A tryptophan on a helix stands out at this site on a bacterial NADAR domain-containing protein, among small and hydrophobic neighbours. The binder is a nanobody, numbered sequentially rather than by an antibody scheme. All structures and binding effects here are computed, not measured, and may be mistaken.

Target: MGRAVRGFDDAAWKHAAFDLVVQGNLAKFSQHAAMGEFLLRTGEQVLVEASPYDAIWGIGMAASHADAREPARWRGQNLLGFALMAVRDRLRAG

Starting nanobody: QVQLQESGGGLVQAGGSLRLSCAASGTDLSIYIVGWYRQAPGKERELVAGISTGGSTFYADSVKSRFTISRDNAKNTVYLQMNSLKPEDTAVYYCAAVTIRRRPGLYWGQGTQVTVSS

Predicted structure:
């Protein structure tokens, strides 16, 4: 069960939103060494945005929910988690 | 309700400058990653510049060193200073804002035309 991004539902604009989130965070984490080091120290862990009201950028449940640790049972796509893992990969390669 | 309004577009000679503004209402823009996109006729929309919530900036290679993005949180506005403009910069420029915090959302302005004549 997903939730549309507020303010605009066009699929083309949604793809632009993901790119903007990735590029903005890449700039932030690459330009602030302590933040970049923190992100790199998460290793290969799956990064999770526990948000009960956001099934697009988060997992659609609070961190305290029993299923938050079971990706197969999430109610959201966790796109913020995926964006940050992409940033982590980019930082590791550079 | 959240609204973004672009301004500052127009006709300018090659080599000239323009400053675009993206003013927000209905929300605090300081919690958004803000980007400027442009779309020329017959081309795909491209991200040309952006600024994170913490002020970190990024630019497409085609505009690096010529364009500068900045944020004035007190005026709830993001700017794109465009210098050394070229005919190939001609496009409709769109402001976009995305936040994952509190009330996740993606918002776009209606666009402002920039035309660079030779």
């Amino acid at each position: 069960m997903g939730r549309a991004v507020r303010g605009f539902d066009d699929a083309a604009w949604k793809h632009a939103a993901f790119d903007l989130v990735v590029q903005g965070n890449l700039a932030k984490f690459s330009q602030h060494a302590a933040m970049g080091e923190f992100l790199l120290r998460t290793g290969e862990q799956v990064l999770v945005e526990a948000s009960p009201y956001d099934a697009i950028w988060g997992i659609g449940m609070a961190a305290s929910h029993a299923d938050a640790r079971e990706p197969a049972r999430w109610r959201g796509q966790n796109l913020l988690g995926f964006a940050l893992m992409a940033v982590r990969d980019r930082l590791r390669a550079g | 309700q959240v609204q973004l309004q672009e301004s500052g577009g127009g006709l300018v000679q090659a080599g000239g400058s323009l400053r675009l503004s993206c003013a927000a209402s209905g929300t605090d823009l300081s919690i958004y990653i803000v980007g400027w996109y442009r779309q020329a006729p017959g081309k795909e929309r491209e991200l040309v510049a952006g600024i994170s919530t913490g002020g970190s900036t990024f630019y497409a290679d085609s505009v690096k060193s010529r364009f500068t993005i900045s944020r004035d949180n007190a005026k709830n506005t993001v700017y794109l200073q465009m210098n050394s403009l070229k005919p190939e910069d001609t496009a409709v420029y769109y402001c976009a804002a995305v936040t994952i915090r509190r009330r996740p959302g993606l918002y776009w302005g209606q666009g402002t035309q920039v035309t660079v004549s030779s």

Each mutant builds on the best design so far and is compared with it. Mutated positions belong to the binder, and the residues they touch belong to the target.

What happens with G to D at position 54 in CDR2 and G to H at 105 in CDR3, where neither glycine makes steady contact?

Prediction: Binding strengthens, and both mutations are kept. The pose shifts, and the aspartate meets K28 and hydrogen-bonds to H32, while the histidine finds no partner. An acid plausibly suits that basic patch, though its effect is not isolated.

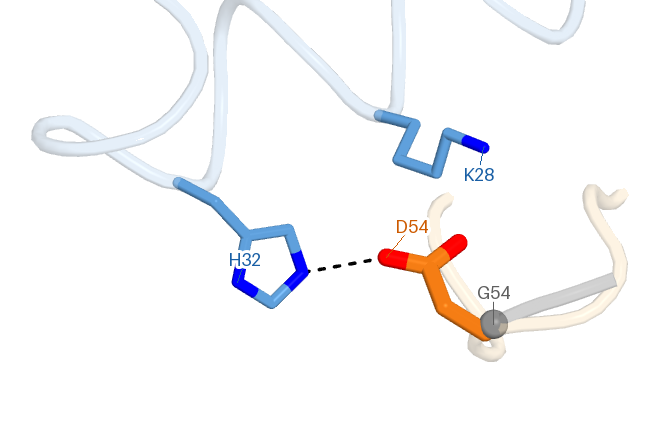
G to D at 54 near K28 and H32, with old side chains gray, new ones orange and target residues blue. The close-ups each come from a single predicted structure, whose polar contacts are dashed; the description keeps to bonds found in a majority of the models.

What about T to V at 57, whose backbone hydrogen-bonds to Q31, and L to V at 106, which rests on W13, A16 and A17?

Prediction: The pair weakens binding and leaves no reliable pose. Valine may be too short to cover the surface beside the target's W13.

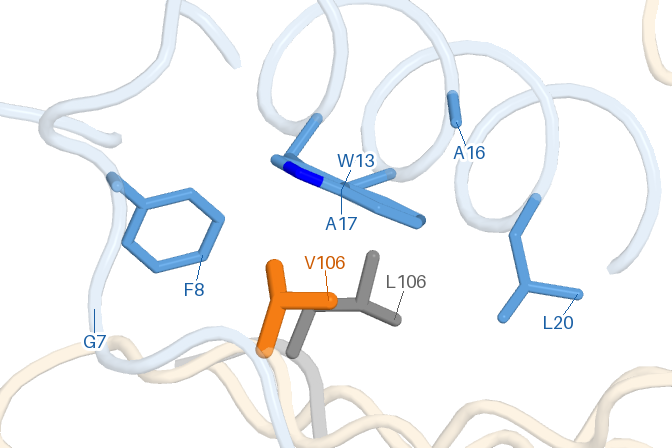
L to V at 106 near the target's W13, A16 and A17.

How do D to E at 54, against K28 and H32, and F to L at 58, against Q23, G24 and A27, fare?

Prediction: Binding weakens sharply, and the placement is uncertain. Target G24 has no side chain, leaving a flat patch that may suit a ring better than leucine.

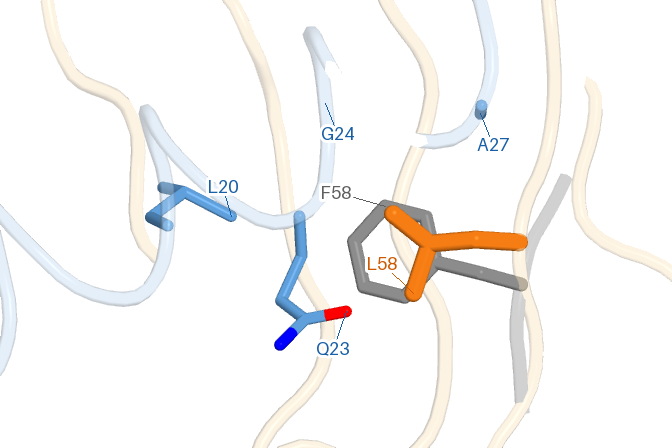
F to L at 58 near the target's L20, Q23, G24 and A27.

What follows from S to Q at 56 and T to H at 57, where both old residues hydrogen-bond to Q31 and the serine also touches A27?

Prediction: These mutations weaken binding. Without a dependable pose, the cause stays unclear.

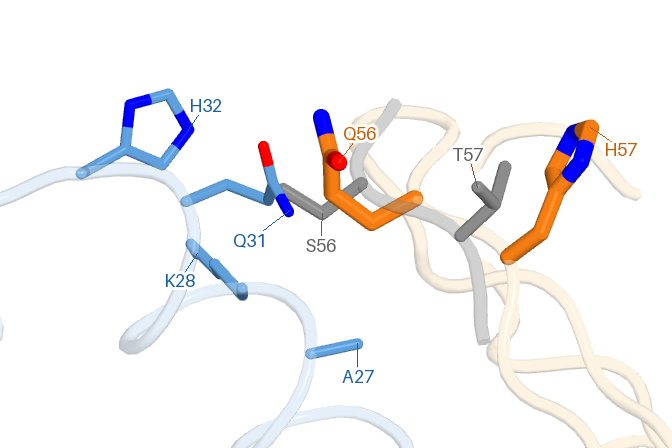
S to Q at 56 and T to H at 57 near the target's A27, K28 and Q31.

And T to P at 57, by Q31, with V to L at 98 in CDR3, which lies on L20 and V21?

Prediction: Weaker binding is expected. Proline, which has no backbone NH to donate, loses the bond to Q31 and only grazes A27. Leucine trades V21 for A17, so either mutation could be responsible.

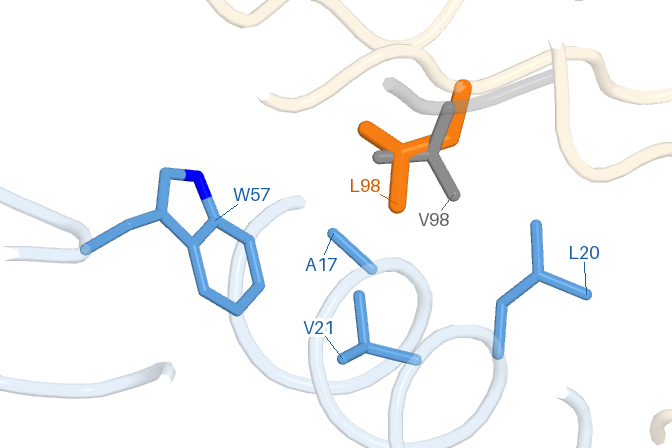
V to L at 98 near the target's A17, L20 and V21.

What if T to H at 57, by Q31, accompanies F to L at 58, over Q23, G24 and A27?

Prediction: Binding falls steeply, with no trustworthy pose. Losing the ring is again a plausible cause.

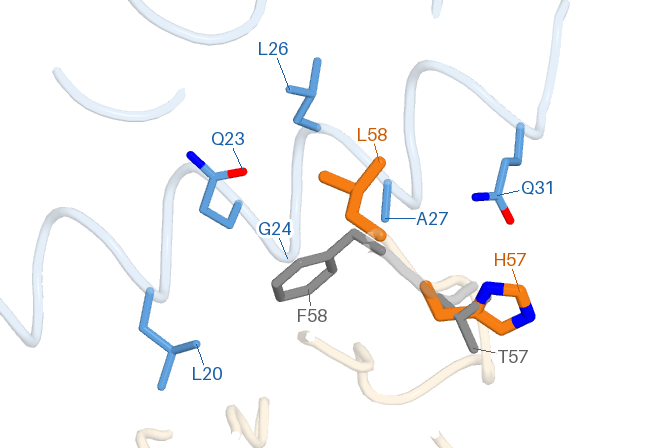
T to H at 57 and F to L at 58 near the target's Q23, G24, A27 and Q31.

Does anything change with S to N at 52, hydrogen-bonded to the G24 backbone, and F to G at 58, on that same helix?

Prediction: This mutant weakens binding. Asparagine keeps the hydrogen bond, but glycine scarcely reaches A27, which points to lost packing at 58.

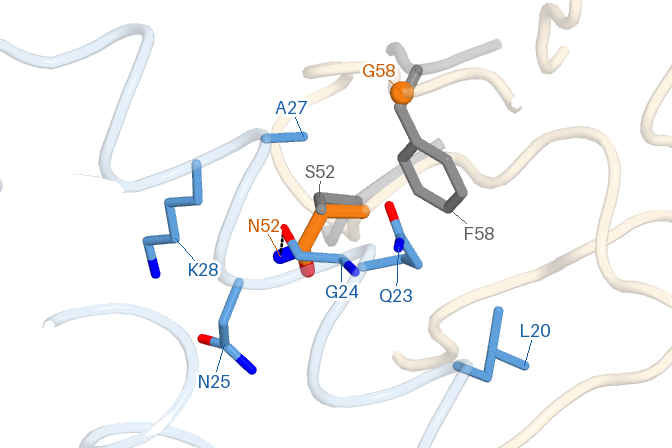
S to N at 52 and F to G at 58 near the target's Q23, G24 and A27.

What of D to A at 54, beside K28 and H32, with F to Y at 58, on Q23, G24 and A27?

Prediction: Binding is much weaker, and no pose is convincing. Alanine cannot make the acid's hydrogen bond, and tyrosine's hydroxyl may fit poorly, but the two effects cannot be separated.

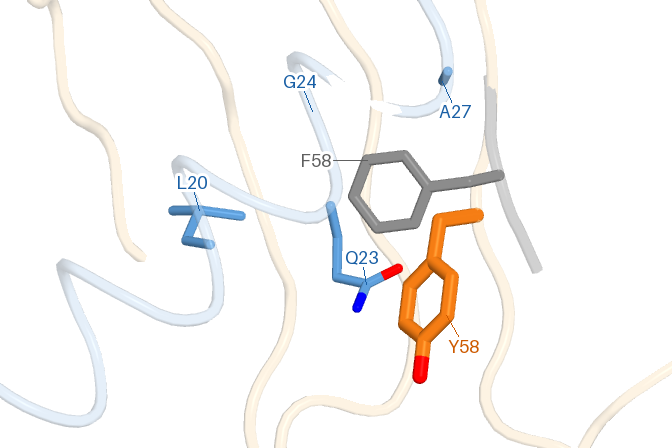
F to Y at 58 near the target's L20, Q23, G24 and A27.

What comes of I to Y at 33 in CDR1, touching L20, V21 and G24, and R to G at 101, which has no steady partner?

Prediction: The pair strengthens binding and is carried forward. In a shifted pose, tyrosine keeps those contacts and hydrogen-bonds to N25, while glycine's backbone bonds to the target's D54. A ring with a polar tip seems suited to this hydrophobic patch with a polar edge, though glycine may contribute too.

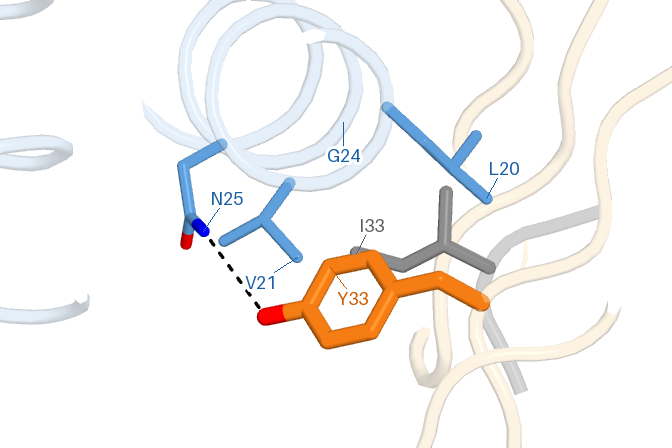
I to Y at 33 near the target's L20, V21, G24 and N25.

How about S to N at 52, now merely resting on G24, with T to H at 57, now just brushing A27 and Q31?

Prediction: Binding strengthens, making this the best design so far. Asparagine restores the hydrogen bond to the G24 backbone, perhaps through its longer reach, while histidine stays peripheral. Both appeared in weaker mutants, so accompanying mutations or pose evidently matter.

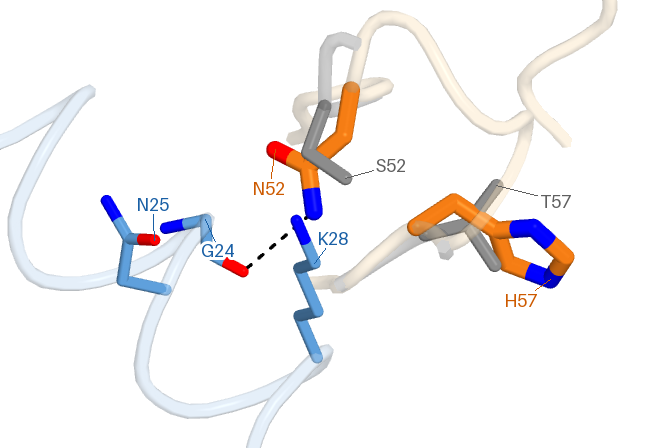
S to N at 52 and T to H at 57 near the target's G24, N25 and K28.

What results from S to T at 56, grazing K28 and Q31, and F to L at 58, now on L20, Q23 and G24?

Prediction: Binding weakens, although threonine settles against A27 and K28 and binder D54 forms a salt bridge with K28. Leucine holds only Q23, a loss that probably outweighs those gains.

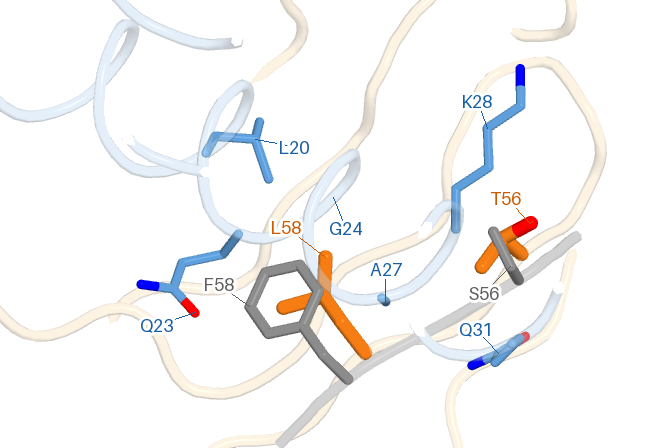
S to T at 56 and F to L at 58 near the target's Q23, G24, A27 and K28.

Where do N to T at 52, bonded to the G24 backbone, and D to G at 54, lightly touching K28 and H32, lead?

Prediction: They weaken binding. Threonine touches G24 without the hydrogen bond and glycine has no steady contact, so either loss could matter.

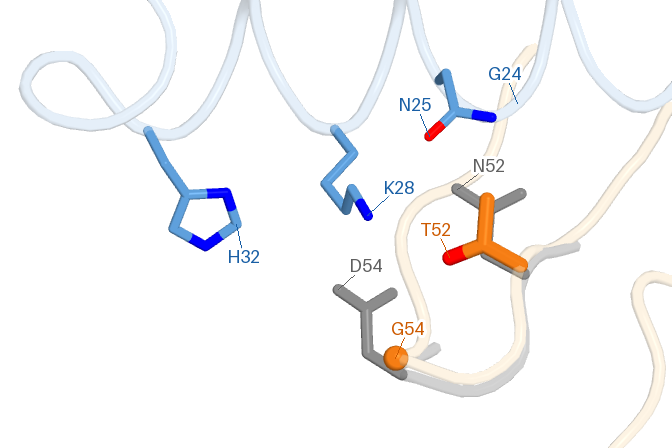
N to T at 52 and D to G at 54 near the target's G24, K28 and H32.

And F to G at 58, covering L20, Q23 and G24, with T to I at 99, which skims W57?

Prediction: The result is weaker binding in a shifted pose. Isoleucine gains nothing and glycine only brushes Q23 and A27, again implicating the missing ring.

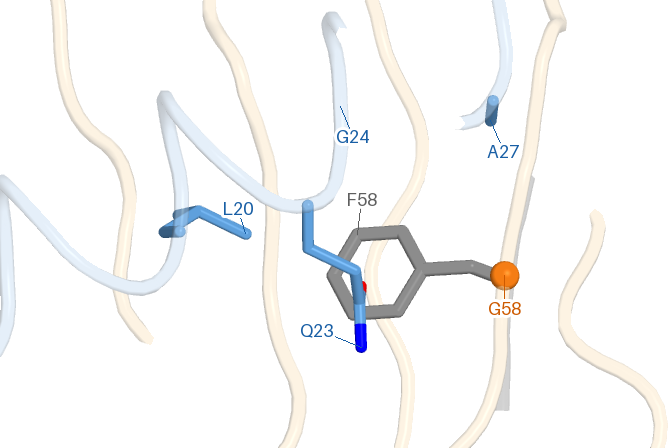
F to G at 58 near the target's L20, Q23, G24 and A27.

What if F to L at 58, on the same patch, joins Y to F at 107, which grazes R3 and A4?

Prediction: Binding weakens greatly. Leucine retains only Q23, and position 107 loses its faint contact. The reduced helix packing is the likelier cause.

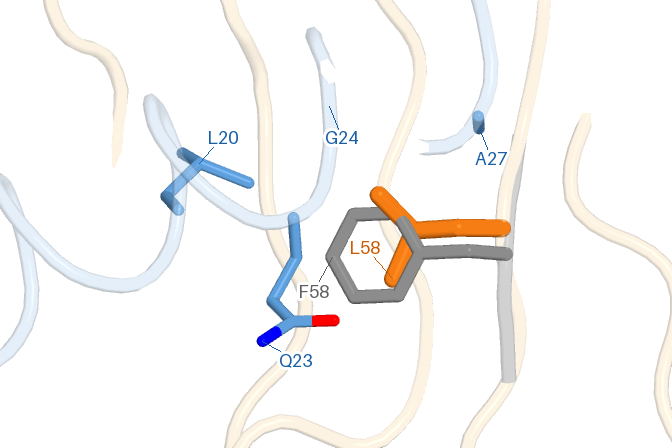
F to L at 58 near the target's L20, Q23 and G24.

How does Y to P at 33, on L20 and V21 and bonded to N25, fare with Y to E at 107, near R3 and A4?

Prediction: The mutant loses much of its binding and has no reliable pose. Proline offers neither tyrosine's aromatic face nor its hydroxyl, though glutamate may share the blame.

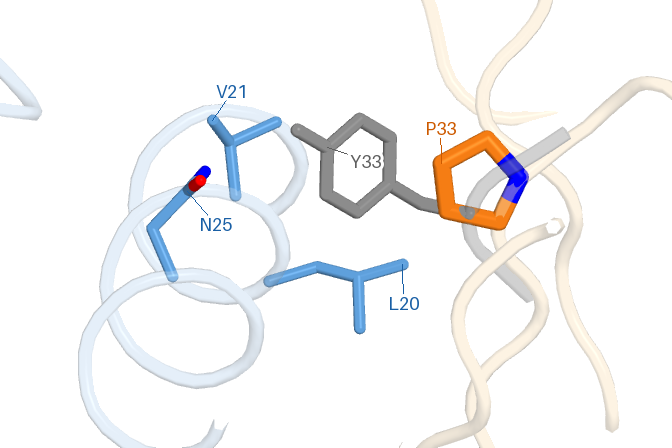
Y to P at 33 near the target's L20, V21 and N25.

What about S to E at 56, skimming K28 and Q31, and Y to S at 107, skimming R3 and A4?

Prediction: Binding is essentially unchanged, and neither mutation is kept. The pose shifts, glutamate hydrogen-bonds to H32 and binder D54 pairs with K28. Binder W108 leaves target W13, possibly cancelling those gains.

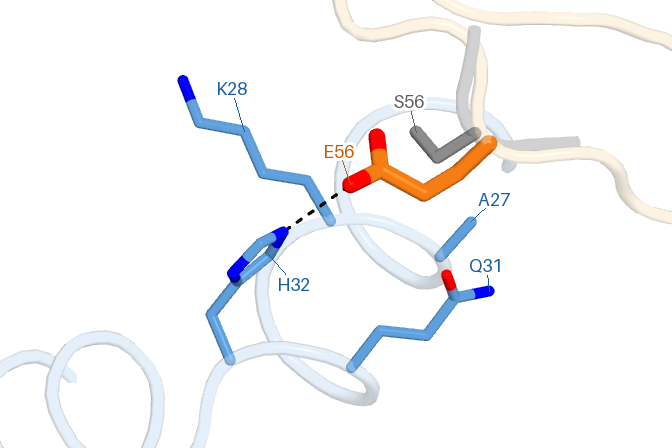
S to E at 56 near the target's K28, Q31 and H32.

What happens with T to S at 99, barely reaching W57, and R to P at 103, which lacks steady contact?

Prediction: Binding strengthens, and both are kept. Serine still skims W57 and proline grazes Y53, while binder R102 now lies against Y53 and binder A96 against W13. Proline may steady CDR3, but neither mutation is tested alone.

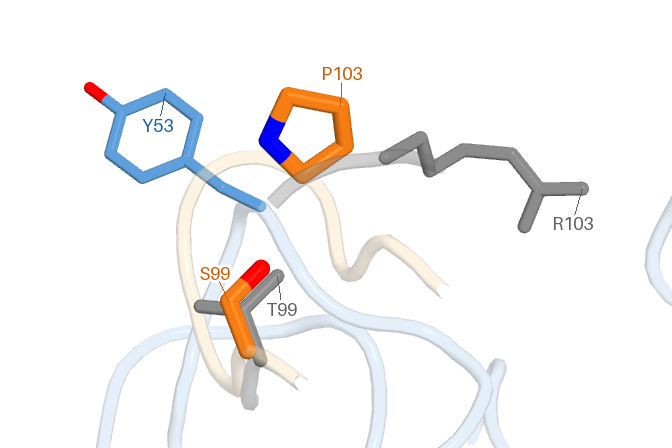
T to S at 99 and R to P at 103 near the target's Y53, with the old binder laid onto the new pose.

This mutant is the best overall. It is predicted to bind far more strongly than the start, with moderate confidence in its interface.

Final nanobody: QVQLQESGGGLVQAGGSLRLSCAASGTDLSIYYVGWYRQAPGKERELVAGINTDGSHFYADSVKSRFTISRDNAKNTVYLQMNSLKPEDTAVYYCAAVSIGRPPHLYWGQGTQVTVSS

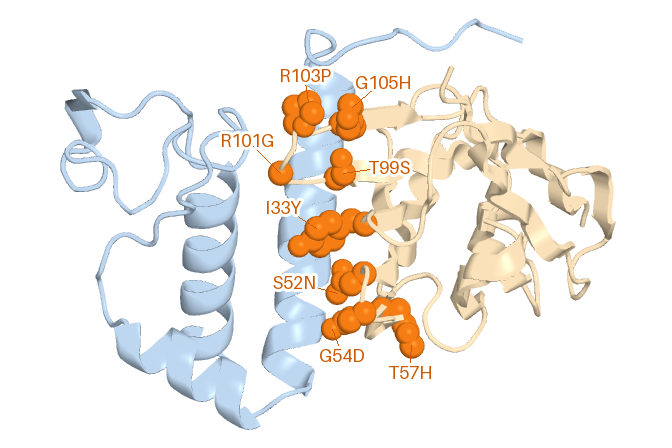
The final complex, target pale blue and binder pale orange, with side chains that differ from the start as orange spheres.

For this target, the predictions favor broad packing around W13, supplied by binder Y37, R45, Y94, A96, L106 and W108. Along the target helix from L20 to N25, they favor phenylalanine at 58, tyrosine at 33 for packing and a hydrogen bond, and asparagine at 52 to reach the G24 backbone. In CDR3, hydrophobic V98 and I100 meet target W57, while glycine at 101 and proline at 103 sit by the target's Y53 and D54. Aspartate at binder position 54 seems to suit target K28 and H32, though extra polar contacts there do not guarantee a gain.

The predictions argue most against replacing F58, since every mutant that does so is modelled as weaker. Proline at 33 and valine at 106 also look unfavorable, although all these lessons rest on paired mutations.